Mutating a minibinder against a HigA2-like protein

The target is a HigA2-like helix-turn-helix domain-containing protein from Pseudomonadota.

Target sequence: MIEIEEGSKNVYADLGMADAGDMILKAQLVTKIGELIERRKWSKPQVADALDIPQSELSHILCGHFRSMSKAKMLDYLTKLEET

Starting binder: SEARRRRRTAARFIIVRLNGIANDVKRFLERMAREGSDAEREEARVLRVQILDILQYMDEIADRFPEEFREELDEARAQFSRLLRALEALERQ

A model of the two together, with the target as the first chain:
């Protein structure tokens, strides 16, 4: 189970975005993915392999290009990484 | 026209909010540099990801942003880029 912290700053709400709640959850999920990768000292090729995605897609997610990505897919990635 | 006025009002609104966010992040970073708790360090990591997304957002709207506010948008983008670097430096501790 992925823990989502309450009370985090929400710049999307500050910008007045209608989907600010959804956006902060996505940002939190991407953060947890990045933290796991860093903590385990995995290389990008290793992570891309484990997730069965191109390295370029992984790089996009970690560089802030995750807005169109579903939360379900992010949770799937996090689950896959936690299982290794 | 009415549509043009709405675009200008929306653009001004975005700029004001971006500058406010940048100031809030600066104050947060100053506090964290002195006495960062574990909770604040986690907040900083989530904030870094949010700033990355906001930089992309600014790039996406740039082509259609009213030209009279383009300089202000560019300035905001530069400011967020500097804040991102500051957050990244903090993470290397």
């Amino acid at each position: 189970m992925i823990e989502i912290e309450e009370g985090s700053k929400n710049v999307y709400a500050d910008l007045g975005m209608a989907d600010a709640g959804d956006m902060i959850l996505k940002a939190q999920l991407v953060t947890k993915i990045g933290e796991l990768i860093e903590r385990r000292k995995w290389s990008k090729p290793q992570v891309a392999d484990a997730l069965d995605i191109p390295q370029s897609e992984l790089s996009h997610i970690l560089c802030g290009h995750f807005r169109s990505m579903s939360k379900a897919k992010m949770l799937d990635y996090l689950t896959k990484l936690e299982e290794t | 026209s009415e549509a043009r006025r709405r675009r200008r009002t929306a653009a001004r609104f975005i700029i004001v909010r971006l500058n406010g966010i940048a100031n809030d992040v600066k104050r947060f970073l100053e506090r964290m540099a002195r006495e960062g708790s574990d909770a604040e360090r986690e907040e900083a990591r989530v904030l870094r990801v949010q700033i990355l997304d906001i930089l992309q957002y600014m790039d996406e709207i740039a082509d259609r942003f009213p030209e009279e506010f383009r300089e202000e948008l560019d300035e905001a983008r530069a400011q967020f880029s500097r804040l991102l670097r500051a957050l990244e430096a903090l993470e290397r501790q």

All structures and effects on binding described here come from computation, not experiment.

Q: With the starting binder as the template, what does Val49Gln/Gln56Glu do in its second helix?

A: Predicted binding is greatly reduced. Val49 lies against target Ala27, Val30, Thr31 and Phe66, and glutamine loses Ala27. Glu56 adds a hydrogen bond to target His65. A polar amide in a largely nonpolar patch may be the cost, though neither mutation is tested alone.

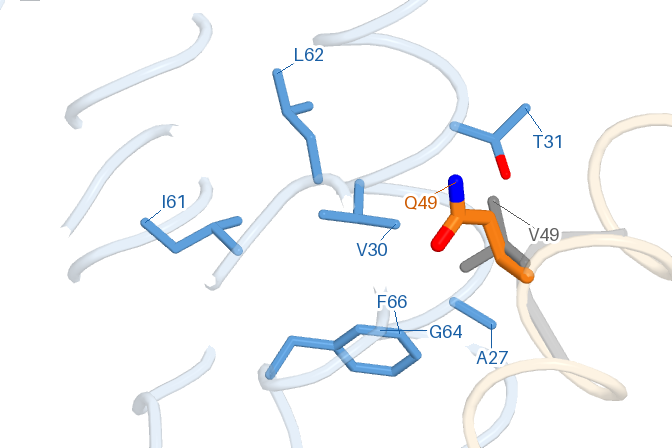
Val49Gln near target Ala27, Val30, Thr31 and Phe66, with the old side chain gray, the new one orange and target residues blue. Only one of the repeated predictions is pictured each time, with dashes for its possible hydrogen bonds; the text goes by what most predictions agree on, which may be fewer bonds.

Q: What does Val46Leu do in the same helix?

A: Predicted binding is essentially unchanged. Valine touches target Gln28 and Thr31, while leucine keeps Gln28 and trades Thr31 for Ile24 and Ala27. Either nonpolar side chain seems to suit this helical surface.

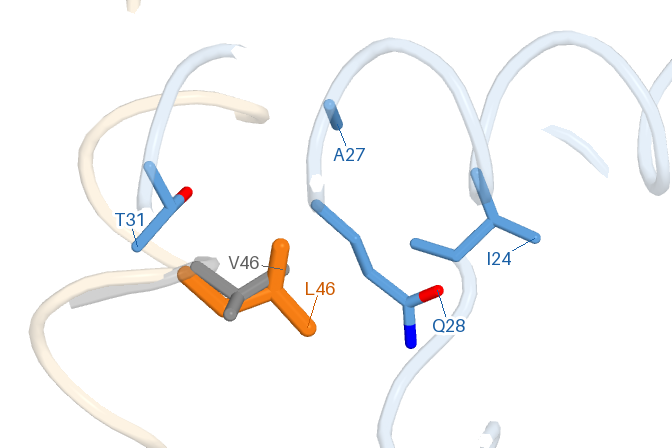
Val46Leu with target Ile24, Ala27, Gln28 and Thr31.

Q: How does Ile54Val/Gln56Arg, also in the second helix, fare?

A: It leaves predicted binding about the same. Ile54 rests on target Val11 and Tyr12, whereas the shorter valine only grazes Val11 and Leu15. Arg56 gains hydrogen bonds to target His65 and the Gly64 backbone but nears the positive Arg67. Gains and losses may cancel.

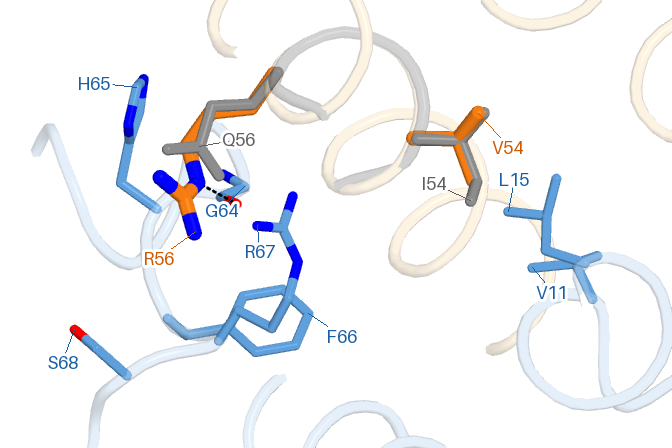
Ile54Val/Gln56Arg with target Val11, Leu15, Gly64, His65 and Arg67.

Q: What follows from Arg17Tyr/Arg45His, in the first and second helices?

A: Predicted binding is sharply reduced, and the mutant cannot be placed reliably on the target. In the template, Arg17 touches target Leu15 and hydrogen-bonds to the Asp14 backbone, while Arg45 forms a salt bridge with target Glu35. Losing either arginine could be responsible.

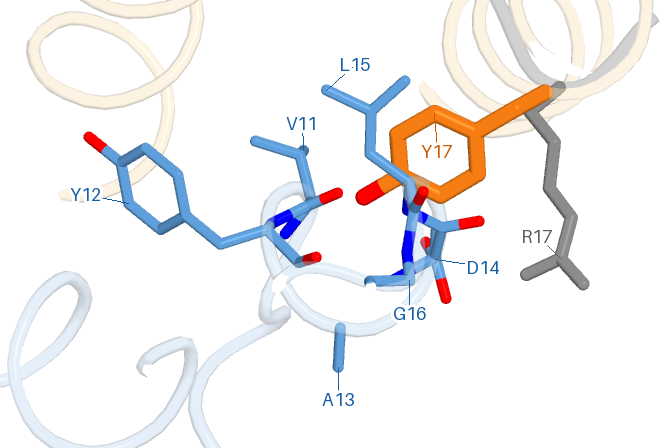
Arg17Tyr, laid onto the template's pose, with target Asp14 and Leu15.

Q: What does Glu43Arg/Gln56Ser do in the second helix?

A: This mutant's predicted binding is much reduced. Glu43 lies against target Lys9, but arginine only skims Ser8 and Lys9. Ser56 stays on target His65 and adds a hydrogen bond to the Gly64 backbone. Binder Gln50 also loses its hydrogen bonds to the target backbone at Lys9 and Val11, so the effect may extend beyond the mutated sites.

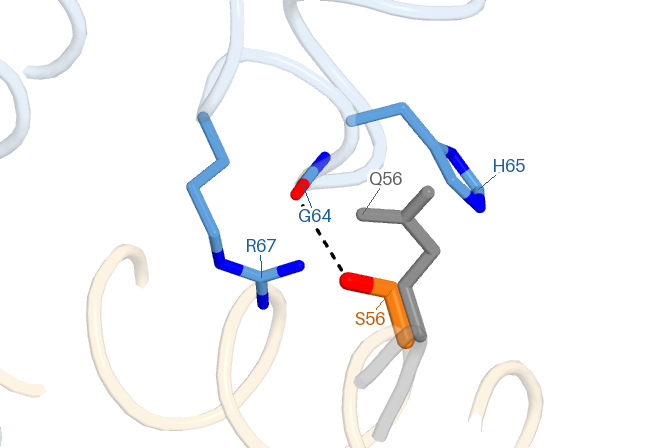
Gln56Ser with target Gly64, His65 and Arg67.

Q: How does Ile21Met/Glu43Lys fare?

A: Predicted binding is greatly reduced, with no dependable model of the complex. Ile21, in the first helix, sits against target Val11, Asp14 and Leu15, where a longer methionine may fit poorly. The charge beside target Lys9 is reversed too, so this mutant cannot separate the effects.

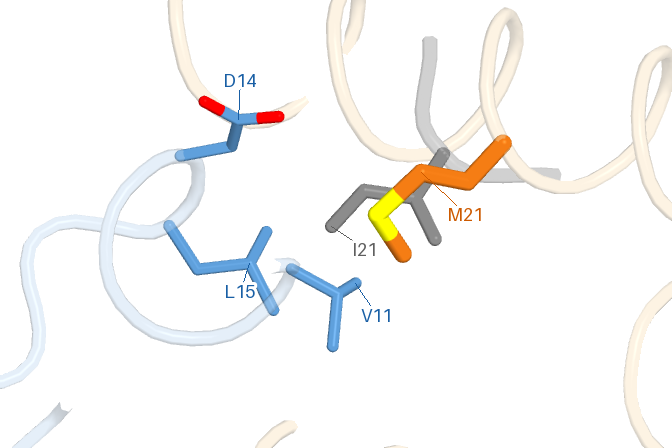
Ile21Met with target Val11, Asp14 and Leu15.

Q: What is the effect of Ile21His/Glu42Asn?

A: Predicted binding is strongly reduced, and the pose is uncertain. Asparagine removes a negative charge near target Glu35, which should be harmless electrostatically. A bulky, polar histidine against target Val11 and Leu15 is the likelier problem, though that is an inference.

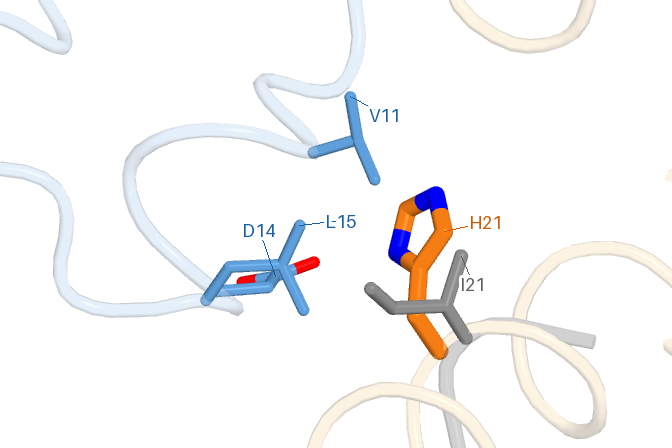
Ile21His with target Val11, Asp14 and Leu15.

Q: What does Glu42Tyr/Asp53Leu do in the second helix?

A: It greatly reduces predicted binding and leaves no trustworthy pose. Asp53 hydrogen-bonds to target Tyr12, touches Phe66 and forms a salt bridge with Arg67. Leucine's side chain can make neither polar link, a plausible cause, although the added bulk of Tyr42 may contribute.

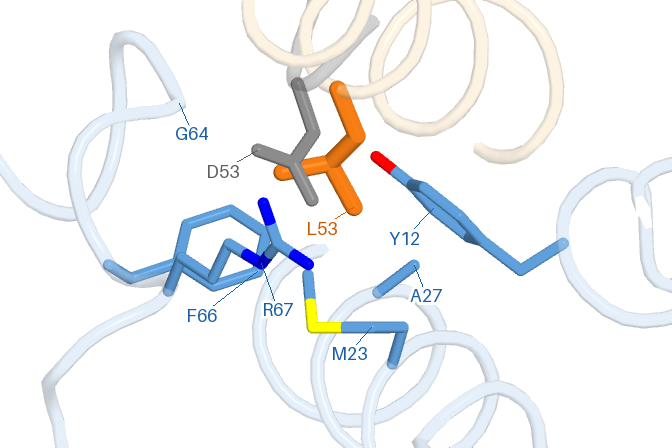
Asp53Leu with target Tyr12, Phe66 and Arg67.

Q: What does Glu43Lys do alone?

A: Predicted binding is about unchanged. The contact moves from target Lys9 to Gly7 in the same loop. Since this charge reversal is tolerated, methionine probably accounts for the loss in Ile21Met/Glu43Lys.

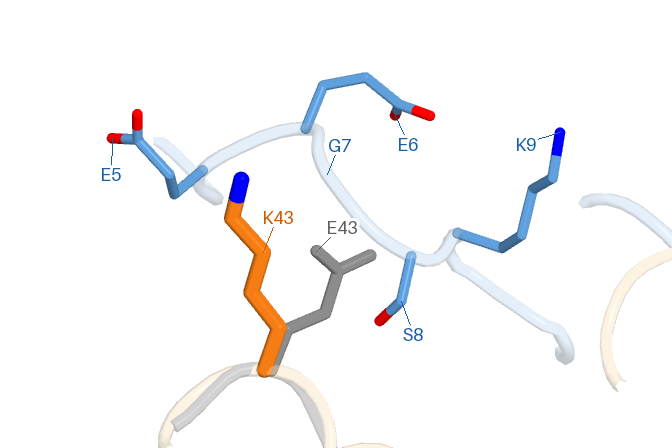
Glu43Lys with target Gly7, Ser8 and Lys9.

Q: How does Tyr57Ser, in the second helix, fare?

A: Predicted binding is heavily reduced. The tyrosine ring covers target Leu15 and Met17. Serine loses both and hydrogen-bonds to target Arg67 instead, while binder Asp53 loses a backbone hydrogen bond to that arginine. The new polar link apparently cannot replace the nonpolar packing.

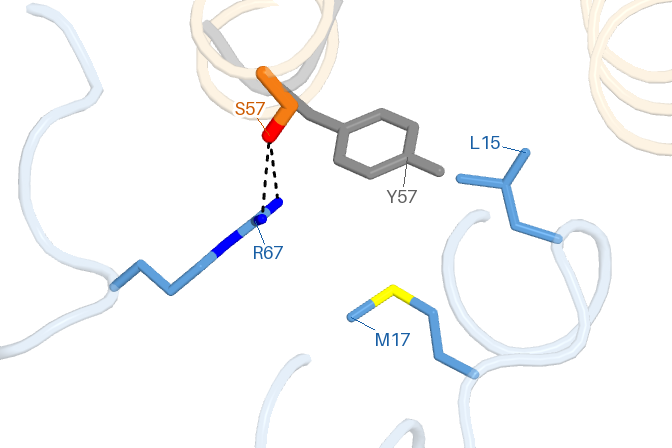
Tyr57Ser with target Leu15, Met17 and Arg67.

Q: What follows from Ile21Asp/Arg45Trp?

A: Predicted binding is greatly reduced, and the binder's placement is unreliable. Aspartate would bring a negative charge beside target Asp14 and the nonpolar Val11 and Leu15. Tryptophan cannot keep the salt bridge to target Glu35. Either could be costly.

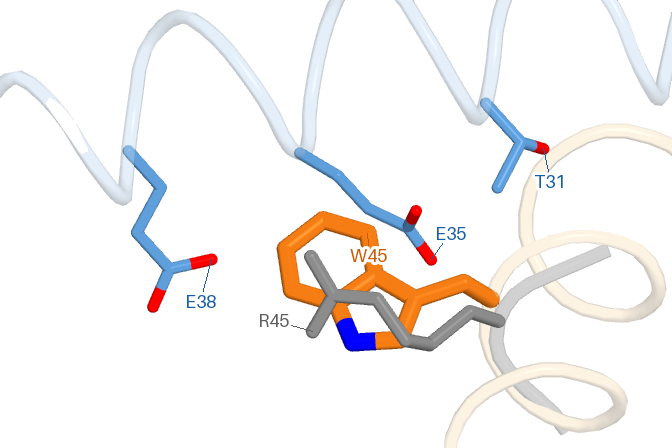
Arg45Trp with target Thr31, Glu35 and Glu38.

Q: What does Ile21Val do?

A: Predicted binding is improved, and this mutant becomes the template. Valine touches the same target residues as isoleucine, Val11, Asp14 and Leu15, so the contacts do not explain the gain. Taken with the methionine, histidine and aspartate mutants, it suggests that the site prefers a compact nonpolar side chain.

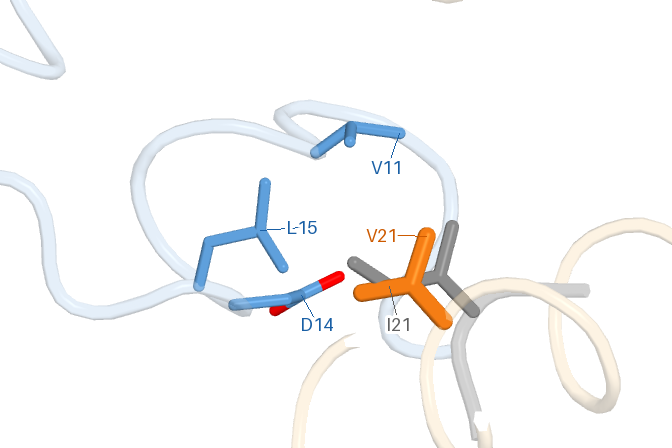
Ile21Val with target Val11, Asp14 and Leu15.

Q: How does Gln50Leu/Glu60Lys, in the second helix, fare?

A: Relative to the new template, predicted binding is much reduced. Leu50 still touches target Val11, Tyr12 and Ile24 and adds Ala27, but lacks glutamine's hydrogen bond to the Val11 backbone. Lys60 gives up the salt bridge to target Arg67 and finds no lasting partner. Either change in polar chemistry may matter.

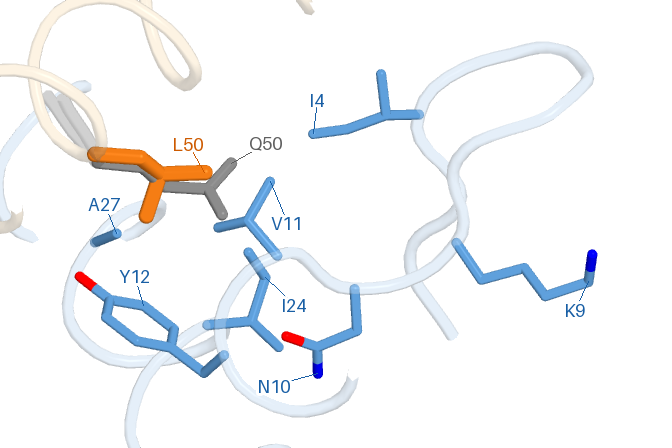
Gln50Leu with target Val11, Tyr12, Ile24 and Ala27.

Q: What does Arg17Tyr do alone?

A: It sharply reduces predicted binding, leaving no credible pose. In this template Arg17 lies against target Leu15 and hydrogen-bonds to its backbone, which a rigid ring may be unable to mimic. This mutation could by itself explain the earlier Arg17Tyr/Arg45His result.

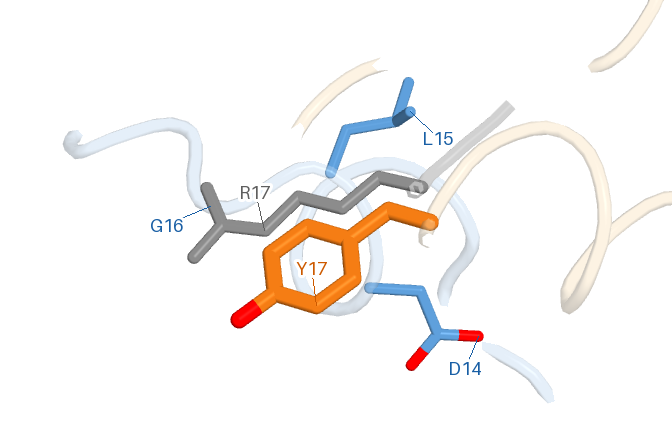
Arg17Tyr with target Asp14, Leu15 and Gly16.

Q: What is the effect of Glu43Arg/Asp53Glu?

A: Predicted binding is improved, and both mutations join the template. Glu53 keeps the hydrogen bond to target Tyr12 and the salt bridge to Arg67, and its longer chain adds packing against Met23, Gly64 and Arg67. Arg43, like the glutamate it replaces, only brushes the loop around target Lys9. Glu53 is thus the likelier contributor, but it is not tested alone. The Gln50 hydrogen bond to target Val11 and the Glu60 salt bridge both disappear, so neither seems indispensable.

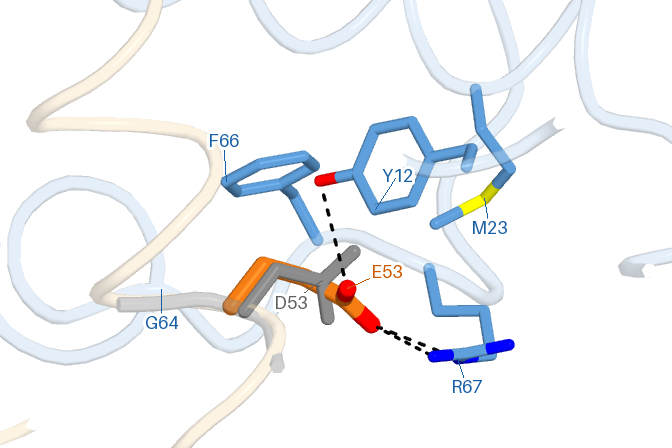
Asp53Glu with target Tyr12, Met23, Gly64, Phe66 and Arg67.

Q: What does Leu52Ala/Gln56Val do in the second helix?

A: The pair improves predicted binding and is carried into the template. Leu52 rests on target Cys63, which alanine hardly reaches. Val56 still touches target Gly64 and His65 but lacks glutamine's hydrogen bonds to His65 and the Cys63 backbone. Elsewhere, binder Gln50 gains a hydrogen bond to target Asn10, and binder Arg92 a salt bridge to target Glu38. The smaller side chains may let the binder settle better, though their separate roles are unknown.

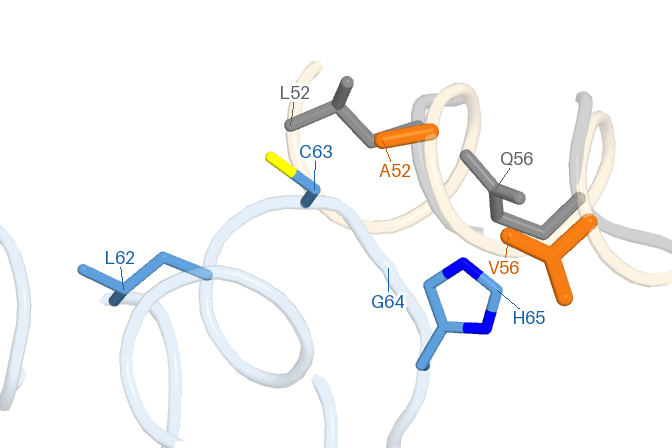
Leu52Ala/Gln56Val with target Cys63, Gly64 and His65.

Q: How does Val49Ile/Ile54Phe fare?

A: Predicted binding is greatly reduced. Ile49 touches the same target residues as valine, while Phe54 keeps target Leu15 but trades Tyr12 for Met17. Binder Leu47 loses target Val11, and the Arg92 salt bridge breaks. Extra bulk at either position may disturb the fit.

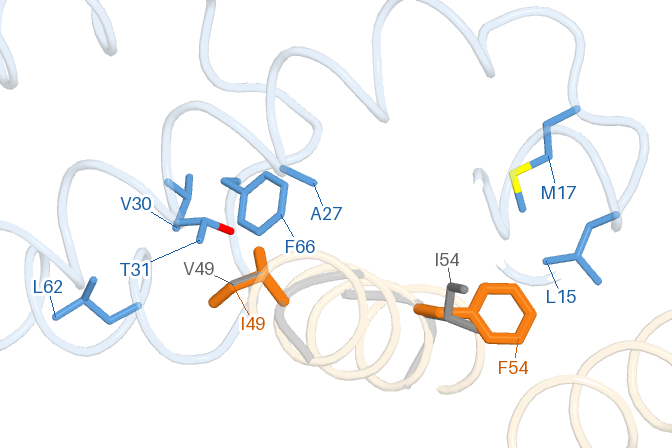
Val49Ile/Ile54Phe with target Leu15, Met17, Ala27, Val30, Thr31 and Phe66.

Q: What follows from Leu18Phe/Glu91Ile, in the first and third helices?

A: Predicted binding stays about the same. Phenylalanine rests on target Leu15 as leucine does. Ile91 removes a negative charge near target Glu38, but the neighboring Arg92 loses its salt bridge. These changes may be minor or may offset each other.

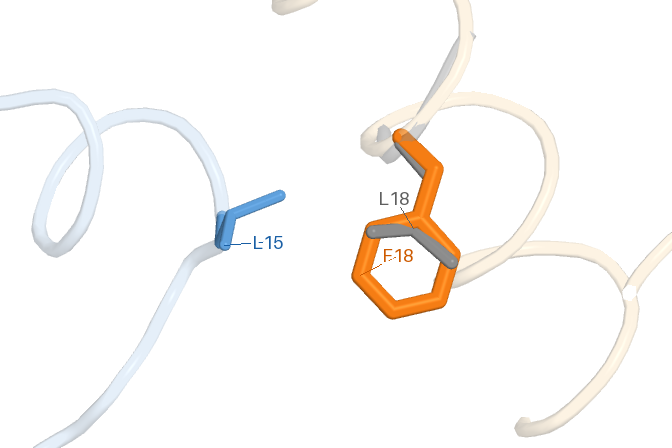
Leu18Phe with target Leu15.

Q: What does Arg17Val/Gln50Met do?

A: Predicted binding is strongly reduced, and the binder shifts on the target. Arg17 lies on target Leu15, whereas Val17 ends up loosely near Val11, Tyr12, Ile24 and Ala27. Met50 abandons glutamine's hydrogen bond to target Asn10 and its packing on Val11 and Tyr12, moving to Asp14 and Leu15. The original polar residues may help hold the alignment, but their effects are not separated.

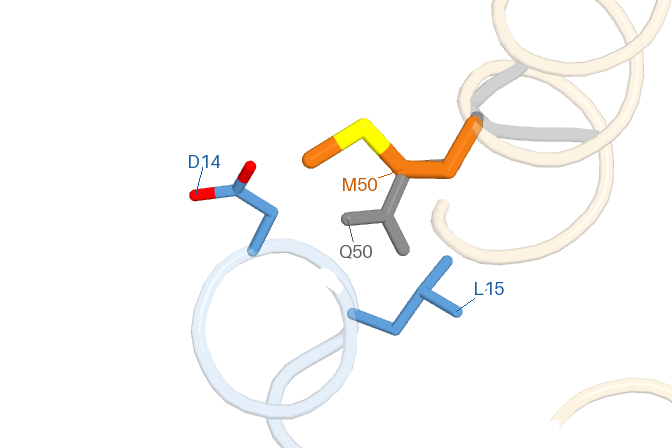
Gln50Met with target Asp14 and Leu15, the template laid onto the mutant's pose.

The best design carries Ile21Val/Glu43Arg/Leu52Ala/Asp53Glu/Gln56Val. Its predicted binding is greatly improved over the starting binder, and its interface is modelled with confidence.

Final binder: SEARRRRRTAARFIIVRLNGVANDVKRFLERMAREGSDAERERARVLRVQIAEILVYMDEIADRFPEEFREELDEARAQFSRLLRALEALERQ

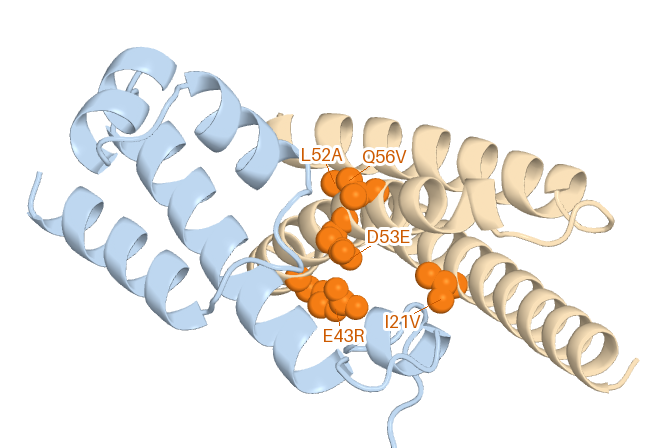
The final complex, with the target pale blue, the binder pale orange and side chains that differ from the start as orange spheres.

The predictions favor a binder that covers the target's Val11, Tyr12, Leu15 and Met17 with well-fitted nonpolar groups: valine at binder position 21, an aliphatic residue at 54 and tyrosine at 57. Valine at 49 suits the patch formed by target Ala27, Val30, Thr31 and Phe66. The small Ala52 and Val56 are favored as a pair beside target Cys63 to His65.

Among polar residues, the predictions favor an acid at 53, glutamate in the best design, to link target Tyr12 and Arg67. They also support keeping Arg17 beside target Leu15, Gln50 beside Asn10 and Arg45 facing Glu35 and Glu38, although the evidence for 45, 50 and 53 comes from paired mutations. Positions 18, 43, 46 and 91 appear more tolerant.

The clearest mutations to avoid are Arg17Tyr and Tyr57Ser. Paired mutations also argue against longer or polar residues at 21, larger or polar ones at 49, an aromatic ring at 54 and nonpolar replacements at 50 or 53.